A phenylalanine on a surface loop was the landmark of this site on mL53, a large ribosomal subunit protein from sordariomyceta. The site also included a strand with backbone groups available for hydrogen bonding, and several arginines. Nothing here was measured: all structures and binding effects are computational predictions.

Target: MGRARDSAKMITRYLTEISTAFNPFSPRAKTARLFLSFLPGNARATMKINTKILPRTSREKSFVQVKFKDGKEMKLDSEQLGIKGVMEELDRHSRILARQEELTGQLRWERV

Starting minibinder: MEEERRRRIKALKFLISQFPNMKDEESFKVLREYLLEMAKEDPALKKVVEKMLKVLKKNPKFDKEKKEKMAKEFYKELEKALAKEQEEQ

Structure prediction before any mutation:
């Protein structure tokens, strides 16, 4: 079965920093919580993770913000996108970086 | 009522798991407020939550490794308290 690529849930290899904000008691924060739960167990060794907990009374929308190894930053409205939308946006850029790595044999941004 | 308690416990477990990733004072304030509310509303968890509050007050600027150790200890203490309560029912 050709499922190795399909069973990969989210590409995290090219992330250097993750910042999330959410109210843990709000159903609208489900995507941000799921995103954090999908990170590999060793994510804190490979990237900076910042979690902001919003008070119950806050009207601020939850978000997922990431920084990639090439310096690109994205801030995503996780309430509007849903978990699939967040993963698709992140994986789209990660695939670009993966192609660059494959073509050059190393990550350009990791030199000196 | 019982469903609401389950949601609070699930949220608390999640907050404990994210403690090493919290770096701003506002998030610590929100966590402390939630812990105070839970200690007031849930007698079975009061001792565990008060231990957590005492440690957070004493050492508010833990480095990352110490936060990870504390989170694991808090999670274990919470699981013990829940298991003990279930056995007493």
């Amino acid at each position: 079965m050709g499922r190795a690529r399909d069973s990969a849930k989210m590409i995290t290899r090219y992330l250097t920093e993750i910042s999330t904000a959410f109210n843990p008691f709000s159903p609208r924060a489900k995507t941000a919580r799921l995103f954090l739960s999908f990170l590999p167990g060793n994510a804190r060794a490979t990237m900076k993770i910042n979690t902001k907990i919003l008070p119950r009374t806050s009207r601020e929308k939850s978000f997922v913000q990431v920084k990639f190894k090439d310096g690109k930053e994205m801030k995503l409205d996780s309430e509007q996108l849903g978990i699939k939308g967040v993963m698709e946006e992140l994986d789209r850029h990660s695939r670009i970086l993966a192609r660059q790595e494959e073509l050059t044999g190393q990550l350009r941004w990791e030199r000196v | 009522m019982e469903e609401e308690r389950r949601r609070r416990i699930k949220a608390l477990k999640f907050l404990i798991s994210q403690f090493p990733n919290m770096k701003d004072e506002e998030s610590f304030k929100v966590l402390r407020e939630y812990l105070l509310e839970m200690a007031k509303e849930d007698p079975a968890l009061k001792k565990v939550v008060e231990k957590m509050l005492k440690v957070l007050k004493k050492n508010p600027k833990f480095d990352k490794e110490k936060k990870e150790k504390m989170a694991k200890e808090f999670y274990k203490e919470l699981e013990k308290a829940l298991a003990k309560e279930q056995e007493e029912q």

Binder helices 1 and 2 covered that phenylalanine, target F25, and the target strand from I49 to I53, while helix 4 reached target R44. Each design was made from the best one so far, called the reference, and compared with it. All substitutions are in the binder.

The first design carried M22I, in the loop after helix 1, where methionine had rested against target I53. The result was a predicted gain, and this became the reference. Isoleucine kept I53 and added target T51, although binder V30 lost target L54. A branched side chain probably fitted the strand more snugly.

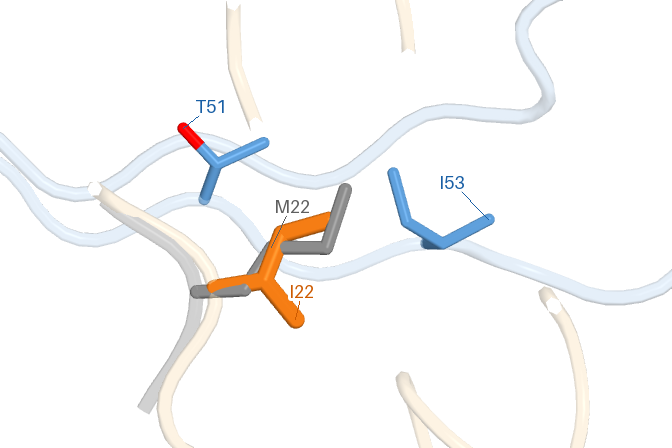
M22I beside target T51 and I53, with the old side chain gray, the new one orange and target residues blue. Dashes in these pictures mark polar contacts in a single prediction; the text goes by what most predictions agree on, which may be fewer bonds.

Next came F14Y, K23D and D24E. In helix 1, F14 had touched target F22, R33 and L36. In the loop, K23 had hydrogen-bonded to target N50 and the I49 backbone, while D24 only grazed the strand. A large predicted loss followed. Tyrosine retained only R33, D23 made no stable contact, and E24 stayed marginal. Lost packing and lost hydrogen bonds were both plausible causes.

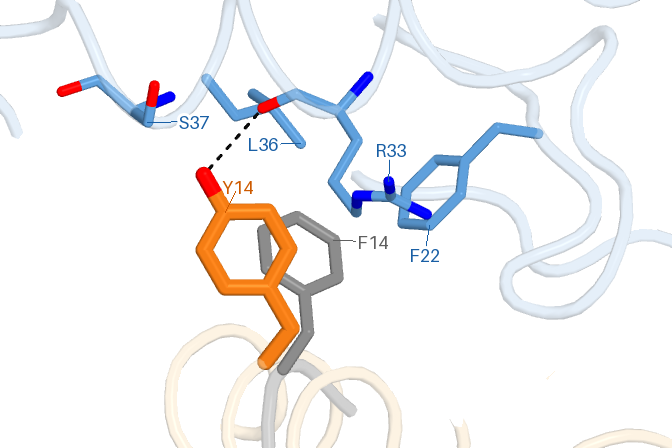
F14Y with target F22, R33, L36 and S37.

Another design combined K10R and F14T in helix 1 with V30T in helix 2. K10 had no regular partner, F14 lay against target F22, R33 and L36, and V30 against target I53 and P55. This brought a large predicted gain, and all three were carried forward. T14 kept F22 and R33, T30 kept valine's partners, and R10 lay against R33 despite their like charges. Arginines can stack, and a smaller residue at 14 may have made room, but no single substitution could be credited.

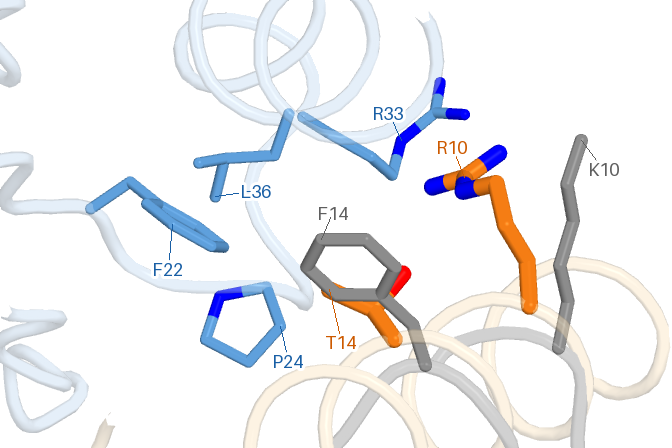
F14T and K10R with target F22, P24, R33 and L36.

Q18T, E37P and M38E were tried together. Q18 in helix 1 had touched target L36 and hydrogen-bonded to T51. In helix 2, E37 had formed a salt bridge with target R56, and M38 had touched F25. The predicted loss was large. T18 kept T51 but lost L36, the salt bridge disappeared, and E38 sat against F25. Proline may have strained the helix, and a carboxylate probably suited the aromatic ring poorly.

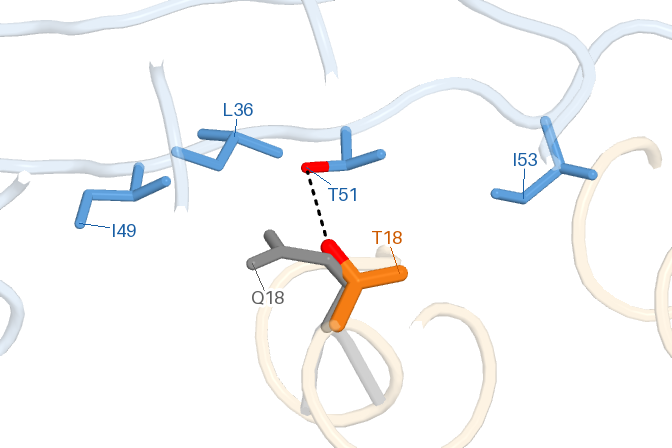
Q18T with target L36, I49, T51 and I53.

M38E was also combined with N21G and E68Q. M38 had touched target F25, and E68 in helix 4 had paired with target R44. N21, ending helix 1, had touched target I49 and shared a backbone hydrogen bond with T51. This gave a large predicted loss. Glycine kept only the backbone bond, E38 left F25, Q68 merely brushed R44, and the binder shifted. Loosening several separate anchors probably let it slide.

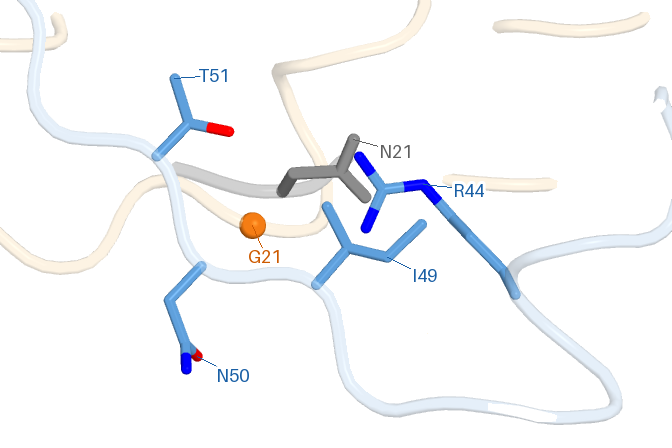
N21G with target R44, I49, N50 and T51.

A81V changed a helix 4 residue with no lasting hold on the target. Predicted binding was essentially unchanged, so the reference stayed. Valine made no stable contact either, which probably explained the tolerance.

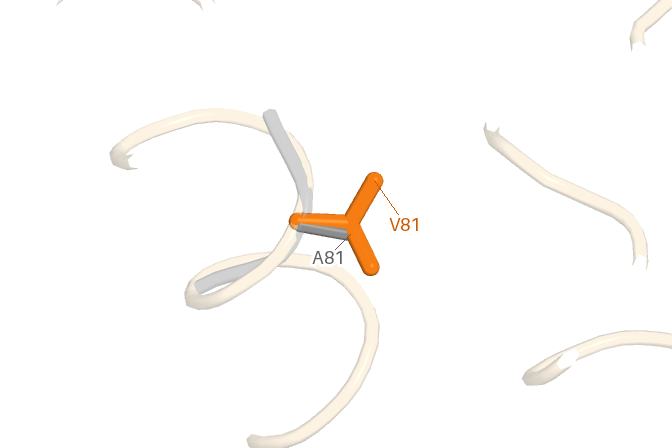
A81V, with no target residue near enough to draw.

M70R replaced a helix 4 methionine that also lay outside the interface. There was neither a predicted gain nor a loss to speak of, and it was not kept. The new charge found no partner on the target.

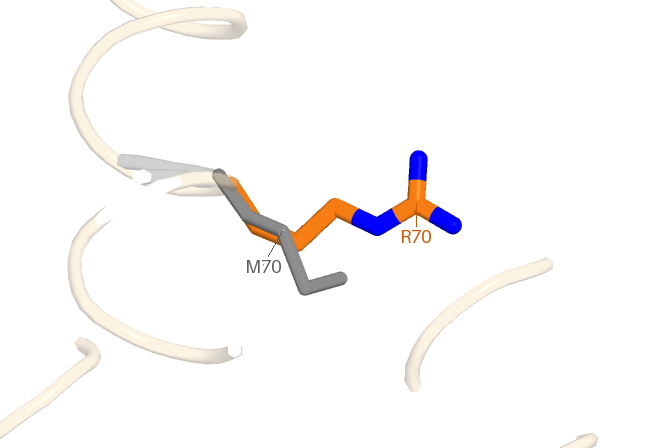
M70R, with no target residue in drawing range.

E37Q neutralized the helix 2 glutamate that had paired with target R56. The prediction stayed about level, and the reference kept E37. Glutamine only skimmed R56, suggesting that this salt bridge contributed little, as is common for ion pairs exposed to water.

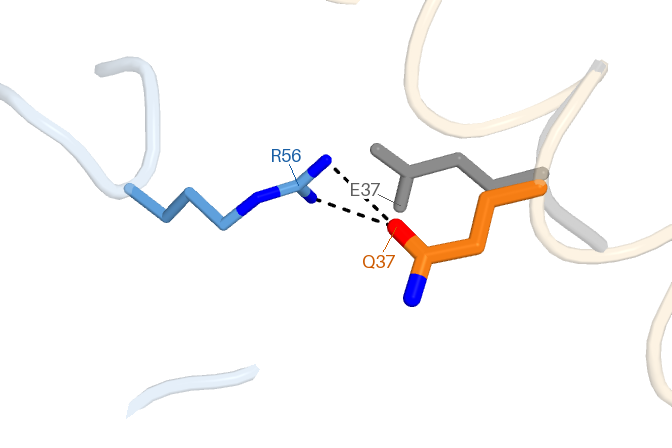
E37Q beside target R56.

K76R exchanged one positive residue for another in helix 4, where lysine had not engaged the target. It was predicted to be neutral and was set aside. Arginine likewise stayed out of the interface.

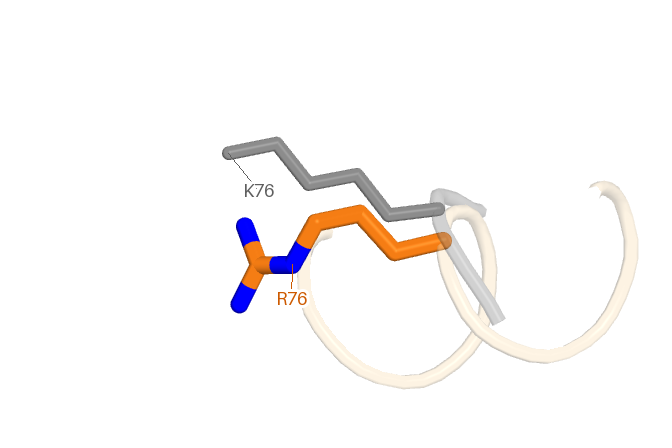
K76R, with no target residue close enough to show.

T14I returned to helix 1, where threonine had touched target F22 and R33. Predicted binding hardly moved, and threonine stayed. Isoleucine touched only F22, so neither the hydroxyl nor this position's contact with R33 appeared essential.

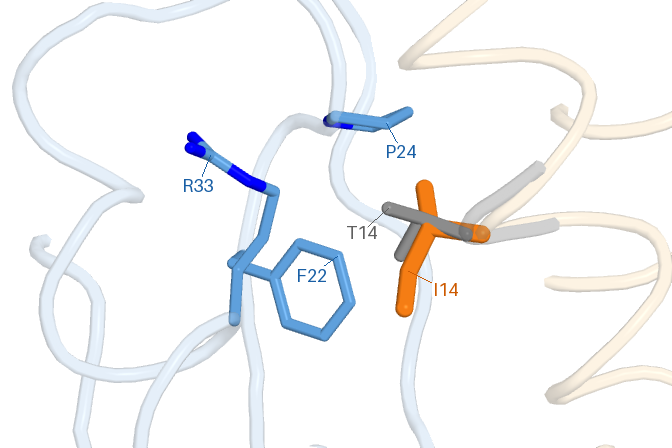
T14I with target F22, P24 and R33.

The next design carried P20E, Y34S and K64R. P20 in helix 1 and K64 in helix 4 had both touched target R44. Y34 in helix 2 had nestled among target P24, F25, I53, P55 and R56, hydrogen-bonding to N23 and the L54 and R56 backbones. The outcome was a large predicted loss. E20 gained a salt bridge to R44, but R64 disengaged and S34 kept only F25. Removing a tyrosine that bridged two target loops was a likely cause, though it was not isolated.

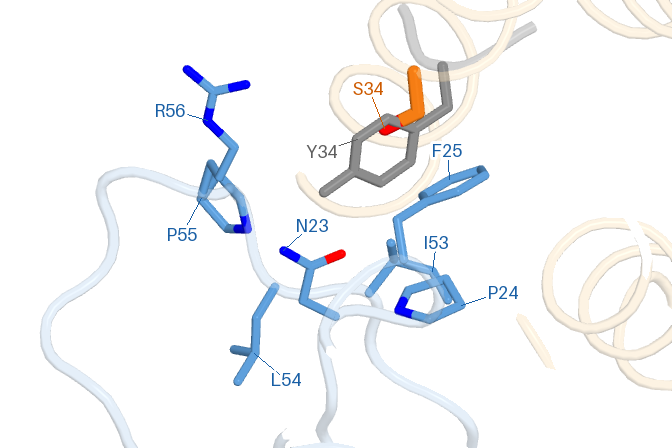
Y34S with target N23, P24, F25 and I53 through R56.

N21R, K23L and T30S all lay along the target strand, where N21 had engaged target I49 and T51, K23 had bonded to I49 and N50, and T30 had touched I53 and P55. They produced a large predicted loss. The binder could not be placed reliably, so no new contacts could explain it, although leucine's side chain cannot make lysine's hydrogen bonds.

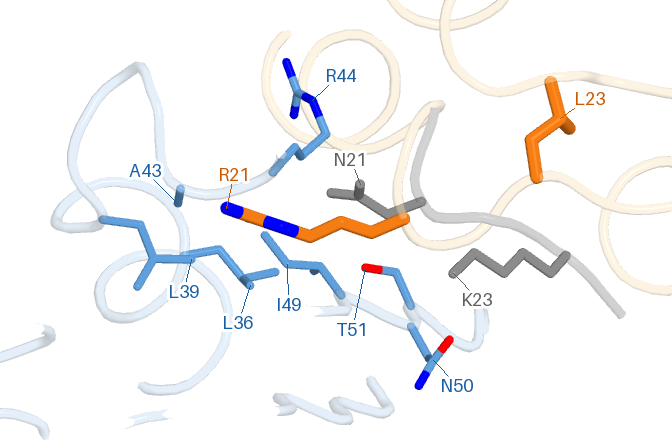
N21R and K23L laid onto the reference pose, near target residues including I49, N50 and T51.

R8Y, I22H and T30M spanned helix 1, the loop and helix 2. R8 had leaned on target F25, I22 on I53, and T30 on I53 and P55. Here the predicted loss was large. Each new residue kept those partners, but binder K23 lost its hydrogen bonds and M38 lost target F25. The bulkier side chains may have displaced neighboring parts of the interface.

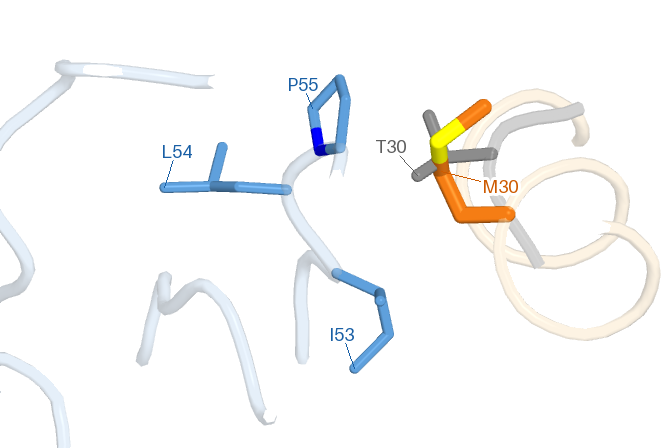
T30M with target I53, L54 and P55.

R10Y and A11L in helix 1 came with K23Q in the loop. R10 had lain against target R33, A11 against P24 and F25, and K23 had bonded to target I49 and N50. A large predicted loss resulted. Y10 scarcely reached R33, and Q23 bonded only to N50. L11 kept alanine's partners but may have crowded them, so any of the three could have contributed.

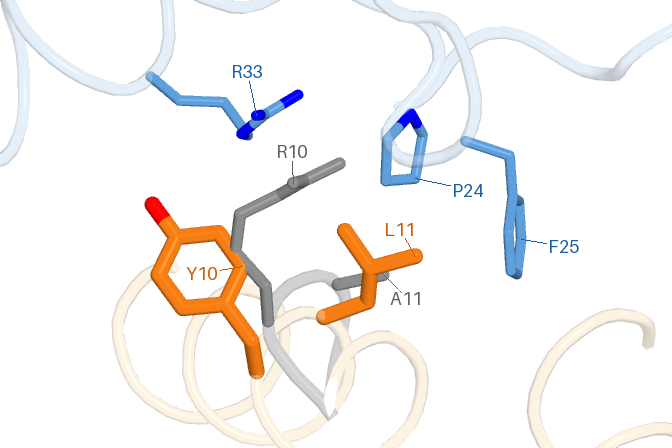
A11L and R10Y with target P24, F25 and R33.

K64R was then tried alone, replacing the lysine that had touched target R44 and hydrogen-bonded to its backbone. The prediction was about even, and the reference stood. Arginine reproduced both interactions, suggesting that the earlier loss involving K64R came from its companions or from the combination.

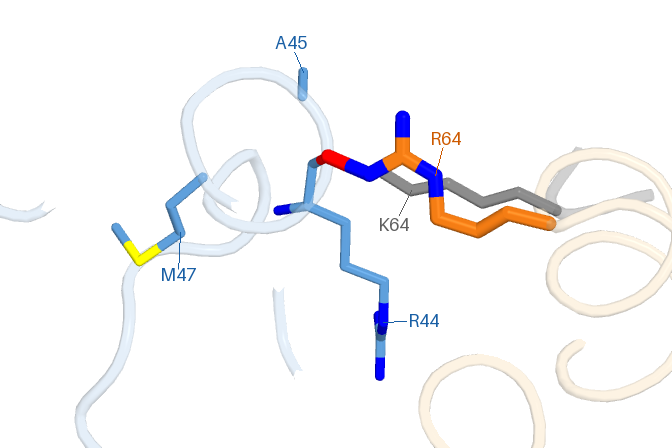
K64R with target R44, A45 and M47.

L15N put an amide in helix 1 where leucine had contacted target P24 and I53. It gave a predicted loss. Asparagine only grazed target F22, P24 and R33, and the binder shifted, moving its A11 from target P24 and F25 to R33. Leucine had probably held the helix in register on this nonpolar patch.

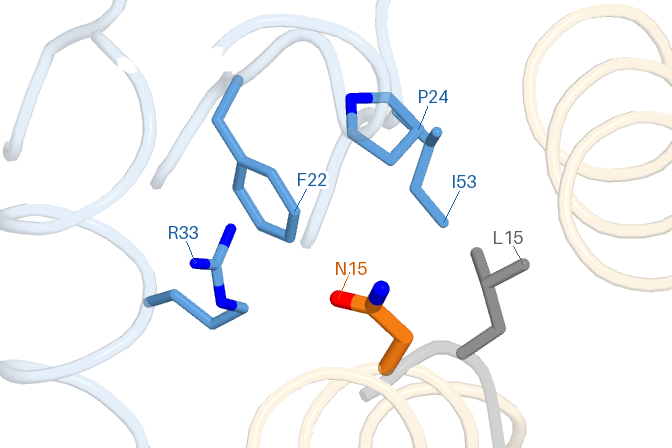
L15N with target F22, P24, R33 and I53.

The best design overall carried K10R, T14 from F14T, I22 from M22I and T30 from V30T, and showed a large predicted gain over the start, with a confidently modelled interface.

Final sequence: MEEERRRRIRALKTLISQFPNIKDEESFKTLREYLLEMAKEDPALKKVVEKMLKVLKKNPKFDKEKKEKMAKEFYKELEKALAKEQEEQ

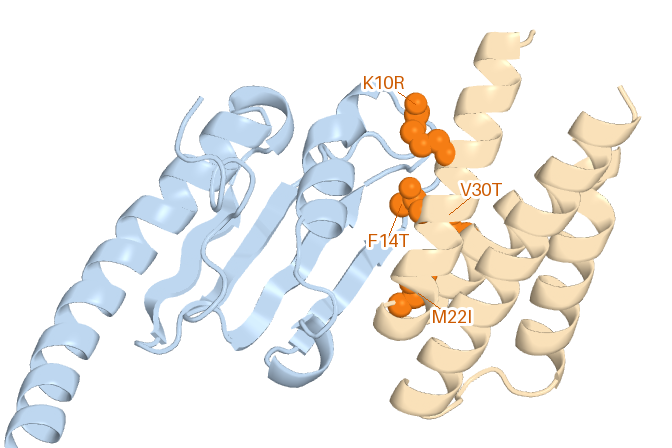
The final complex, with the target pale blue, the binder pale orange and the side chains changed from the start as orange spheres.

For this target, the predictions favored nonpolar side chains over target P24 and I53. Single substitutions supported binder leucine over asparagine at 15, and isoleucine over methionine at 22. R10, T14 and T30 were favored as a set, with isoleucine serving about equally at 14.

Less directly, the combined substitutions pointed to keeping binder Y34 between the target loops, small A11 and nonpolar M38 beside target F25, and the hydrogen bonds of Q18, N21 and K23 along the strand. Near target R44, either lysine or arginine served at 64, alongside acidic E68. The predictions argued against combinations that broke the K23 bonds, shrank Y34, added bulk at 22 and 30, or placed proline at 37 or a negative charge at 38. Neutralizing E37, or making the tested changes at 70, 76 and 81, made little predicted difference.